# A nanobody interface with RelE

The target is the bacterial addiction module toxin RelE.

Target sequence: MYEIEFTPDSIKDLRWFTKRDRKQIMAALESRLSHEPTVETRNRKRLRPNRLAEWELRWGGFRIFFDVKEEDRLINIIAVGYKEGSRLFIRGKEYEL

Starting nanobody, numbered sequentially along the chain: QWQLVESGGGLVQAGGSLRLSCTASGFTVSDYLVAWYRQTAGNEREWVAFITKKGYKSYAKSVKGRFTISRDNAKNTVYLQMNSLKPEDTAVYYCATSEDLPPLGDSYDYWGQGTPVTVSS

Modelled complex:
């Protein structure tokens, strides 16, 4: 079982979502990341090297970016964004990986 | 009624450790997000760490790697283990509760009285 931590920046990201959306995001973390965070699935993939994060979890229009520290069994939530078509937004700004 | 009581503060030399406790009465602490804040004289309270209802944690950059937040549901208590203390950690430490993860515009509902921590050089 992995522990989940949020970076301060990811907390700022979450404040751009409604209370309902934040509940959905939290449910996705619990159901998808708490047990096998580094098993690739249709909705969870390892990203190519970039400046943001190692992993992406997809949940509807939400995108959750995270790193995993295996020696500590720790998941570090780096950023939370939303997709509109092919465009990713974090805190209202379009983001490119 | 609903109360939070901090304890465990004191005087410690730099490099030392303290464990702060935040004990809830009148409600179940694990139903809420619990945060630690600290305040020095003349300044606003500075966020330190939180633990959510589900046990998810977050730390301020200034304390990451040195402080650890945890919860003991049997004792209805949240802890802040402070290691490798520095003089700049000197402050009055407060715990506070909120709904799970703070939404836009929300504030903390309940605050404790504070426990002073002094780190001498």
């Amino acid at each position: 079982m992995y522990e989940i931590e949020f970076t301060p920046d990811s907390i700022k990201d979450l404040r751009w979502f409604t209370k309902r959306d934040r509940k959905q995001i939290m449910a996705a973390l619990e159901s998808r990341l708490s047990h096998e965070p580094t098993v690739e699935t249709r909705n969870r993939k390892r990203l190519r090297p970039n400046r943001l994060a190692e992993w992406e979890l997809r949940w509807g229009g939400f995108r959750i970016f995270f790193d995993v520290k295996e020696e500590d069994r720790l998941i570090n939530i780096i950023a939370v964004g939303y997709k509109e078509g092919s465009r990713l937004f974090i805190r209202g700004k379009e983001y490119e990986l | 009624q609903w109360q939070l009581v901090e304890s465990g503060g004191g005087l410690v030399q730099a490099g030392g450790s303290l464990r702060l406790s935040c004990t809830a009465s009148g409600f179940t602490v694990s139903d809420y997000l619990v945060a630690w804040y600290r305040q020095t004289a003349g300044n606003e309270r500075e966020w330190v760490a939180f633990i959510t209802k589900k046990g998810y944690k977050s730390y301020a950059k200034s304390v990451k790697g040195r402080f650890t937040i945890s919860r003991d549901n049997a004792k209805n208590t949240v802890y802040l283990q402070m290691n490798s203390l520095k003089p700049e950690d000197t402050a009055v430490y407060y715990c506070a509760t909120s709904e799970d993860l703070p939404p836009l515009g929300d504030s903390y509902d309940y605050w404790g009285q504070g426990t002073p921590v002094t780190v001498s050089s």

Nothing here has been tested at the bench: the structures and all effects on binding are computed predictions.

## CDR2 and the CDR3 loop

The first mutant, S58E/L104Y, scores far below the starting design, which remains the running best. In the start, binder Ser58 lies against RelE Phe6 and hydrogen-bonds to its backbone, while binder Leu104 rests on RelE Arg15. A larger, charged glutamate may fit poorly beside that backbone, but the mutant has no reliable bound structure and either edit could be responsible.

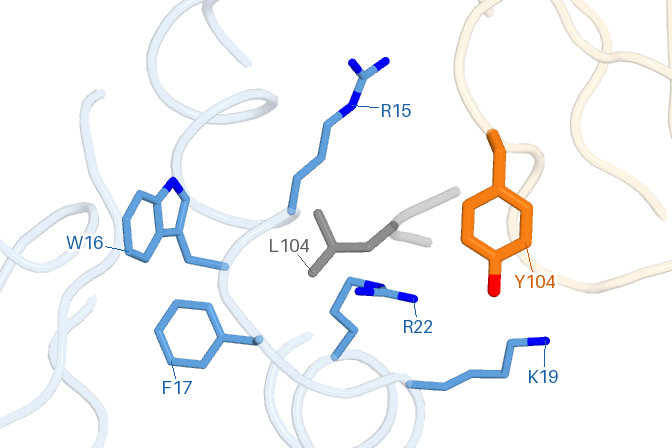
L104Y is overlaid on the earlier pose near RelE Arg15, Trp16 and Lys19, with the old side chain gray, the new one orange and target residues blue. Here and below, any dashes link polar atoms that lie close in one sampled model; the text goes by what most predictions agree on, which may be fewer bonds.

P103L leaves predicted binding about the same and is not kept. Binder Pro103 has no consistent partner, whereas leucine reaches RelE Arg15, and binder Asp100 now touches RelE Lys19. Added contacts do not necessarily improve a design.

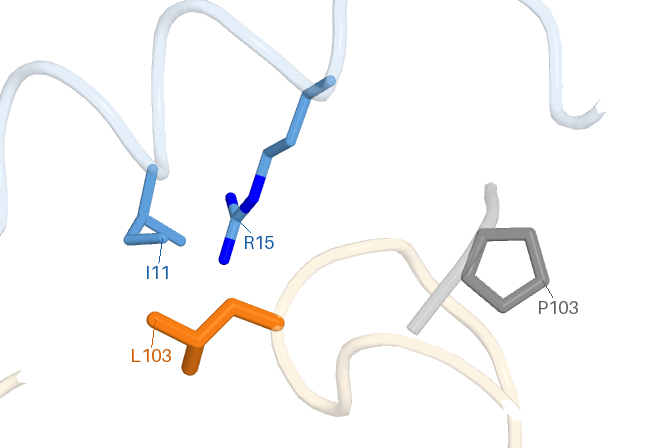
P103L is shown beside RelE Ile11 and Arg15, with the old binder laid onto the new pose.

With K54F, predicted binding is stronger, and this mutant becomes the running best. Binder Lys54 lies against RelE Glu30 and forms a salt bridge with it; phenylalanine gives that up and settles on RelE Met26. Binder Tyr56 also gains a hydrogen bond to the backbone of that methionine, and binder Asp100 a salt bridge to RelE Arg22. An aromatic ring suits methionine's nonpolar side chain, which plausibly helps repay the lost charge pair.

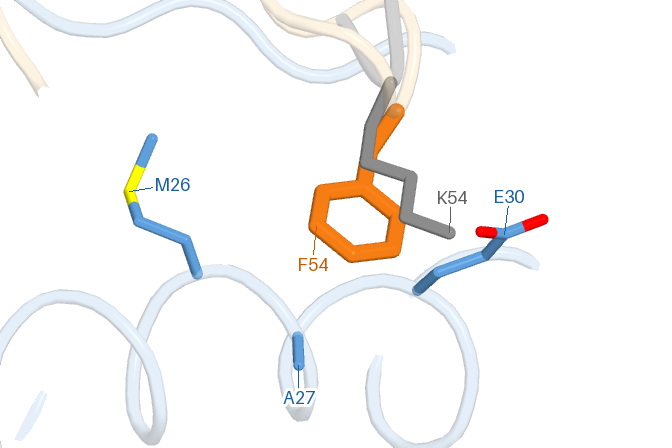
K54F is shown with RelE Met26, Ala27 and Glu30.

The calculation strongly disfavors K57T/L101F. In the running best, binder Lys57 forms a salt bridge with RelE Glu3, and its main chain hydrogen-bonds to that of RelE Ile4 and Phe6, as neighboring strands do in a sheet. Binder Leu101 contacts RelE Met26. Threonine removes the charge and phenylalanine adds bulk, but without a dependable model of the complex their effects cannot be separated.

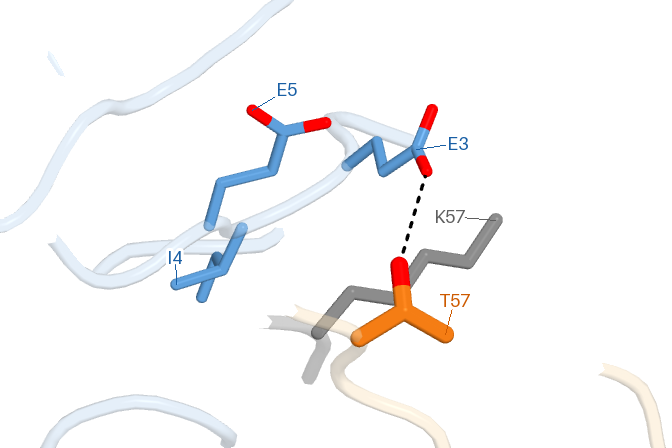
K57T is shown beside RelE Glu3, Ile4 and Glu5.

## Binder Tyr56, between strand and helix

Y56W/Y59R makes predicted binding much weaker. Binder Tyr56 nestles among RelE Ile4 and Phe6 on the strand and Met26, Leu29 and Glu30 on a helix, hydrogen-bonding to the backbone of Met26 and Glu30. Tryptophan touches the same residues but lacks the hydroxyl and loses those bonds. Binder Arg59 replaces tyrosine's packing against RelE Glu5 with a salt bridge, while binder Lys64 loses its own bridge to that glutamate. Binder Phe54 also leaves RelE Met26. The new charge pair may merely replace an old one, leaving the other losses uncompensated.

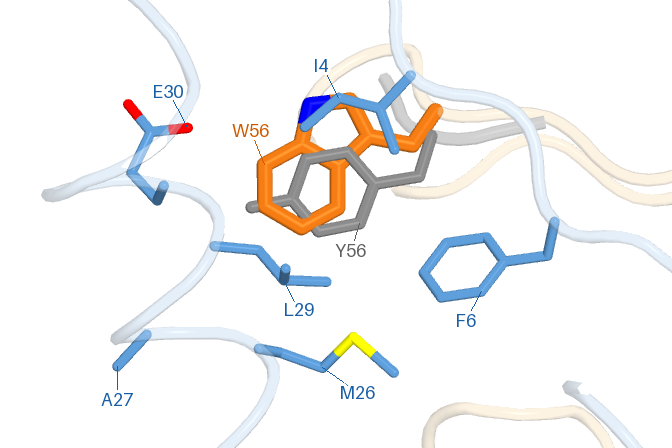
Y56W is shown among RelE Ile4, Phe6, Met26, Leu29 and Glu30.

Y56N/L104G falls far below the running best, and its placement on RelE is uncertain. Asparagine is probably too small and polar to fill the space of binder Tyr56. Glycine, meanwhile, removes the leucine side chain that covers RelE Arg15 and may loosen CDR3.

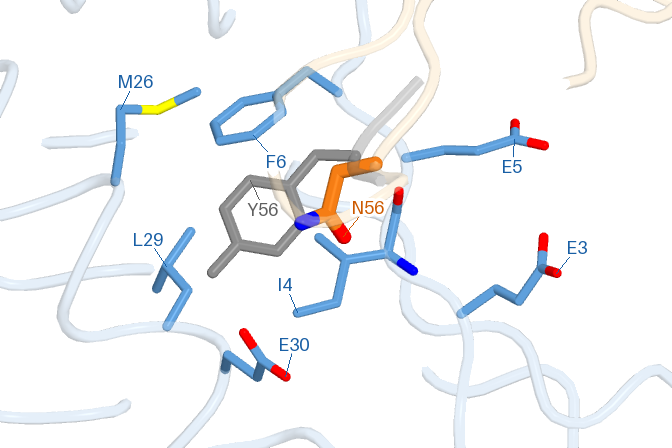
Y56N is overlaid on the earlier pose among RelE Ile4, Phe6, Met26 and Leu29.

For Y56N/Y59L, predicted binding is again much weaker, with no trustworthy bound arrangement. Here the second edit removes the ring that lies on RelE Glu5. Every mutant that replaces binder Tyr56 fares badly, which suggests that the tyrosine matters, although none changes it alone.

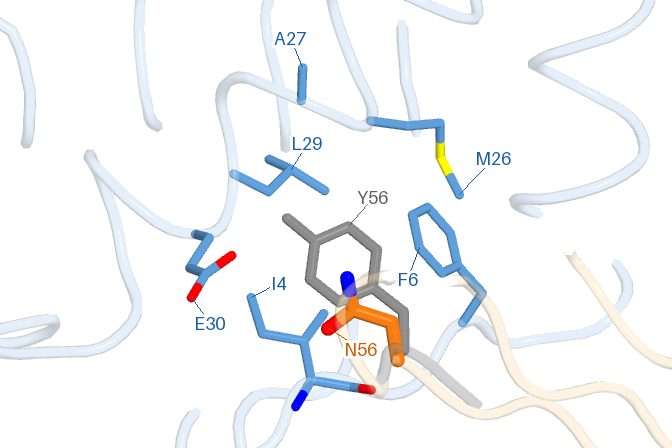
Y56N is laid onto the earlier pose near RelE Phe6, Met26, Ala27 and Glu30.

## The charges at binder positions 57 and 100

K57I/D100T is heavily disfavored by the calculation, which cannot place the mutant with confidence. The edits remove the charges that pair binder Lys57 with RelE Glu3 and binder Asp100 with RelE Arg22, so either loss could contribute.

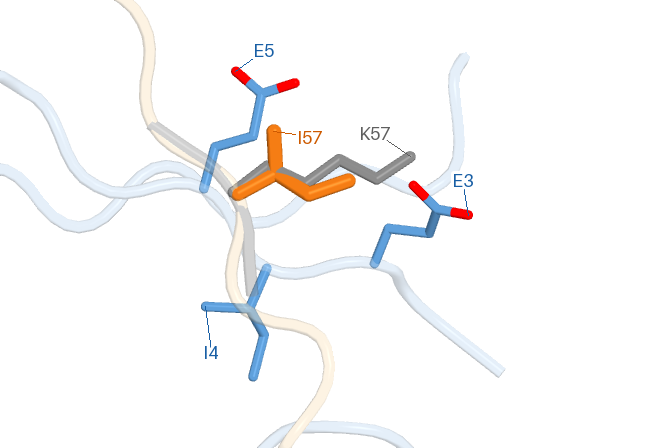
K57I is overlaid on the earlier pose beside RelE Glu3, Ile4 and Glu5.

K57T/D100G likewise scores far below the running best and yields no reliable complex. Neither new residue can form the salt bridge of the one it replaces, and glycine may also make CDR3 more costly to order on binding.

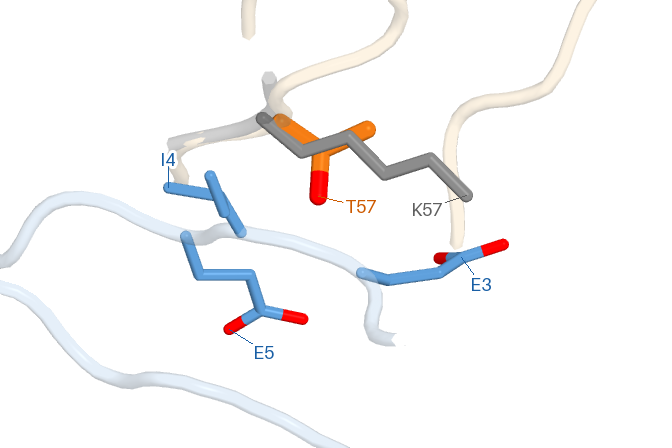
K57T is laid onto the earlier pose next to RelE Glu3, Ile4 and Glu5.

D100W alone greatly weakens predicted binding. A bulky, neutral ring replaces the carboxylate paired with RelE Arg22, in a basic region that includes RelE Lys19. Lost attraction and crowding are both plausible, but the modelled complex is too uncertain to distinguish them.

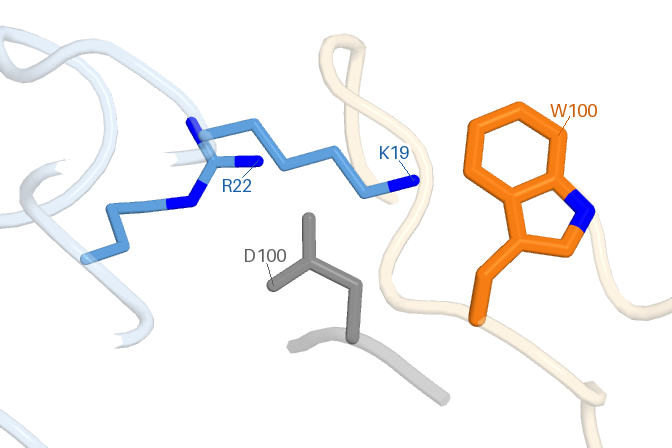
D100W is overlaid on the earlier pose near RelE Lys19 and Arg22.

K57T alone scores far below the running best, with no well-defined position on RelE. This edit is therefore damaging without either of its earlier partners. Threonine retains the main-chain groups that pair with RelE Ile4 and Phe6, so the side chain seems to matter, probably through its salt bridge to RelE Glu3.

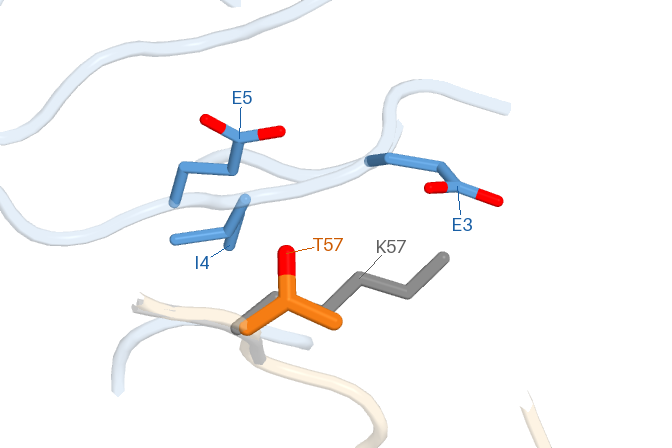
K57T is superimposed on the earlier pose with RelE Glu3, Ile4 and Glu5.

## The helical face and the strand edge

G55A/P102I is favored by the calculation and becomes the running best. Binder position 55 only grazes RelE Ile4, whether glycine or alanine. Binder Pro102 has no steady partner, but isoleucine reaches RelE Ile11, Leu14, Arg15 and Arg22. Nearby, binder Leu101 gains contact with RelE Lys23, and binder Pro103 a backbone hydrogen bond to RelE Arg15. In exchange, binder Asp100 loses its bridge to RelE Arg22, and binder Leu104 leaves RelE Arg15. Covering the helical face with a nonpolar side chain is a likely benefit, though neither edit is tested alone.

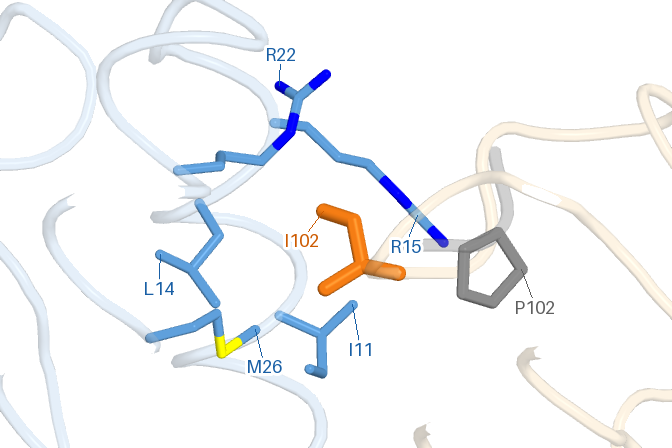
P102I is shown with RelE Ile11, Leu14, Arg15, Arg22 and Met26.

K57E gives much weaker predicted binding and no dependable complex. It puts a negative charge where binder Lys57 pairs with RelE Glu3. Repulsion may add to the cost, but the result with neutral threonine suggests that losing lysine is enough.

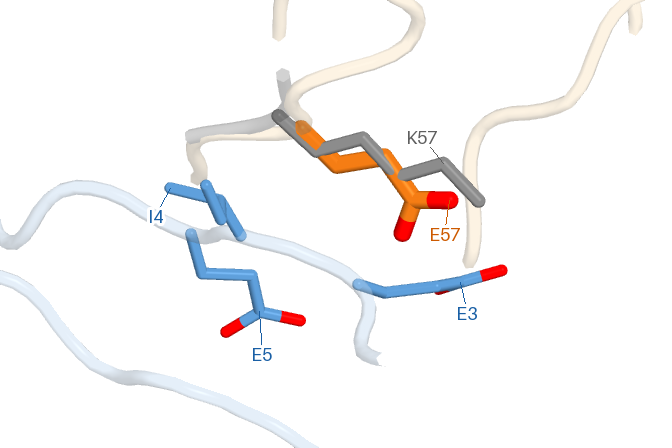
K57E is overlaid on the earlier pose beside RelE Glu3, Ile4 and Glu5.

The calculation sharply disfavors F50E/S58L and leaves its binding geometry unresolved. Binder Phe50 normally covers RelE Ile11, a nonpolar partner ill suited to glutamate. Leucine may crowd RelE Phe6 and lacks the hydroxyl of binder Ser58 for hydrogen bonding. Either change could explain the drop.

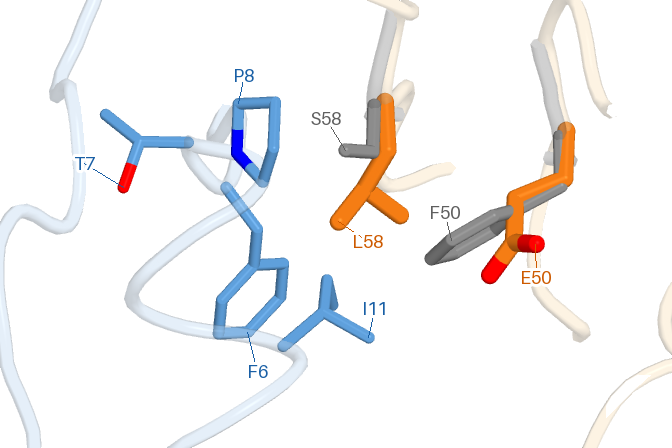
F50E/S58L is laid onto the earlier pose near RelE Phe6, Thr7, Pro8 and Ile11.

P103L/L104P scores above the running best and takes its place. Binder Leu103 lies against RelE Leu14, Arg15 and Arg22. Binder position 104 trades leucine's contact with RelE Arg22 for proline's with RelE Ile11, and takes over from position 103 the backbone hydrogen bond to RelE Arg15.

Other contacts shift too. Binder Asp100 forms a salt bridge with RelE Lys23, binder Phe54 reaches RelE Ala27, binder Leu101 exchanges RelE Met26 for Arg22, and binder Ile102 loses RelE Ile11 and Leu14. Since P103L alone is neutral in the starting design, the gain probably depends on the surrounding loop, perhaps on where proline constrains it.

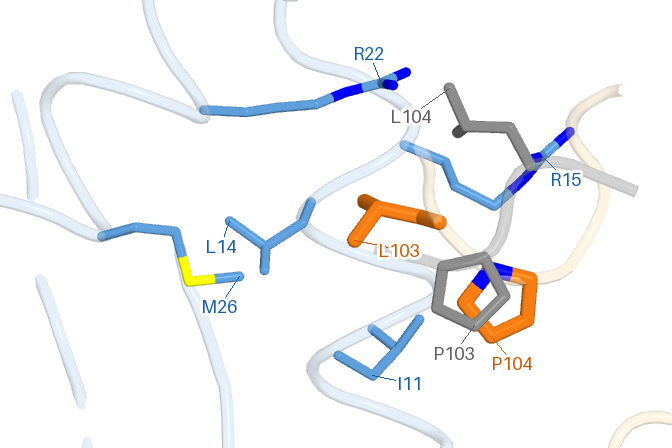
P103L/L104P is shown with RelE Ile11, Leu14, Arg15 and Arg22.

With K57P/D100T, predicted binding is far weaker and no reliable complex emerges. The edits remove the charges paired with RelE Glu3 and Lys23. Proline also lacks a backbone amide hydrogen, so it would be expected to disrupt pairing with the RelE strand, although its share of the loss is not isolated.

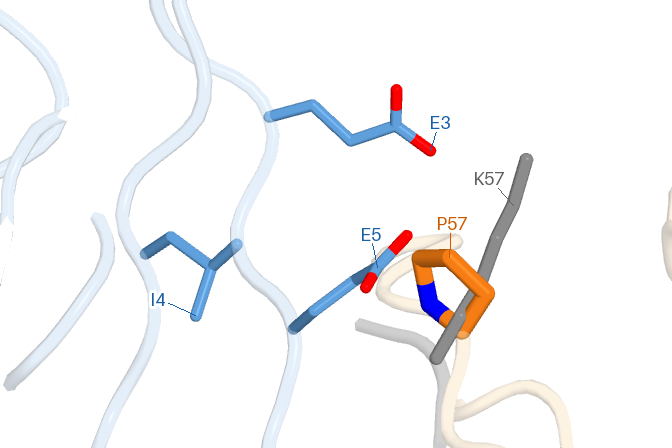
K57P is overlaid on the earlier pose beside RelE Glu3, Ile4 and Glu5.

## The whole interface

The best design overall carries K54F/G55A/P102I/P103L/L104P. Its predicted binding is far stronger than that of the start, and its interface is modelled with confidence.

Final sequence: QWQLVESGGGLVQAGGSLRLSCTASGFTVSDYLVAWYRQTAGNEREWVAFITKFAYKSYAKSVKGRFTISRDNAKNTVYLQMNSLKPEDTAVYYCATSEDLILPGDSYDYWGQGTPVTVSS

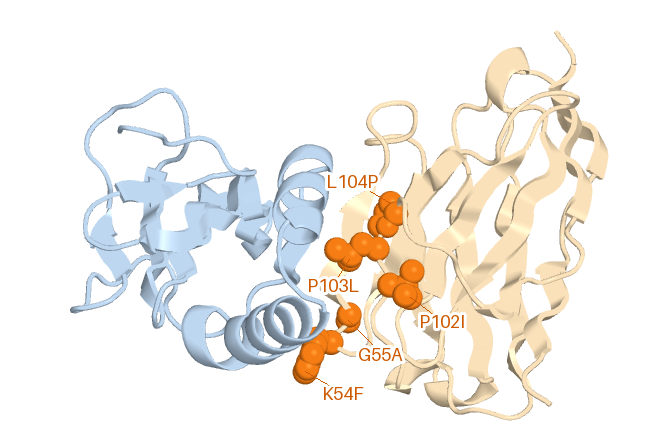
The final complex shows RelE in pale blue and the nanobody in pale orange, with side chains that differ from the start as orange spheres.

Along the RelE strand, the predictions favor keeping binder Lys57 opposite RelE Glu3, with its backbone pairing intact, and a small hydrogen-bonding serine at binder position 58. Binder Tyr56 joins strand to helix, while binder Tyr59 and Lys64 share RelE Glu5. Of these, only Lys57 is tested by single edits.

On the helices, the predictions favor nonpolar cover: binder Phe54 on RelE Met26 and Ala27, binder Phe50 and Pro104 on RelE Ile11, and binder Leu103 by RelE Leu14. Acidic side chains complement the surrounding positive charge, with binder Asp100 meeting RelE Lys23 and binder Asp106 meeting RelE Arg15 and Arg22.

The calculations most clearly disfavor replacing binder Lys57 or putting tryptophan at binder position 100. The paired edits also argue, less directly, against replacing binder Tyr56, enlarging binder Ser58 or introducing a negative charge at binder position 50.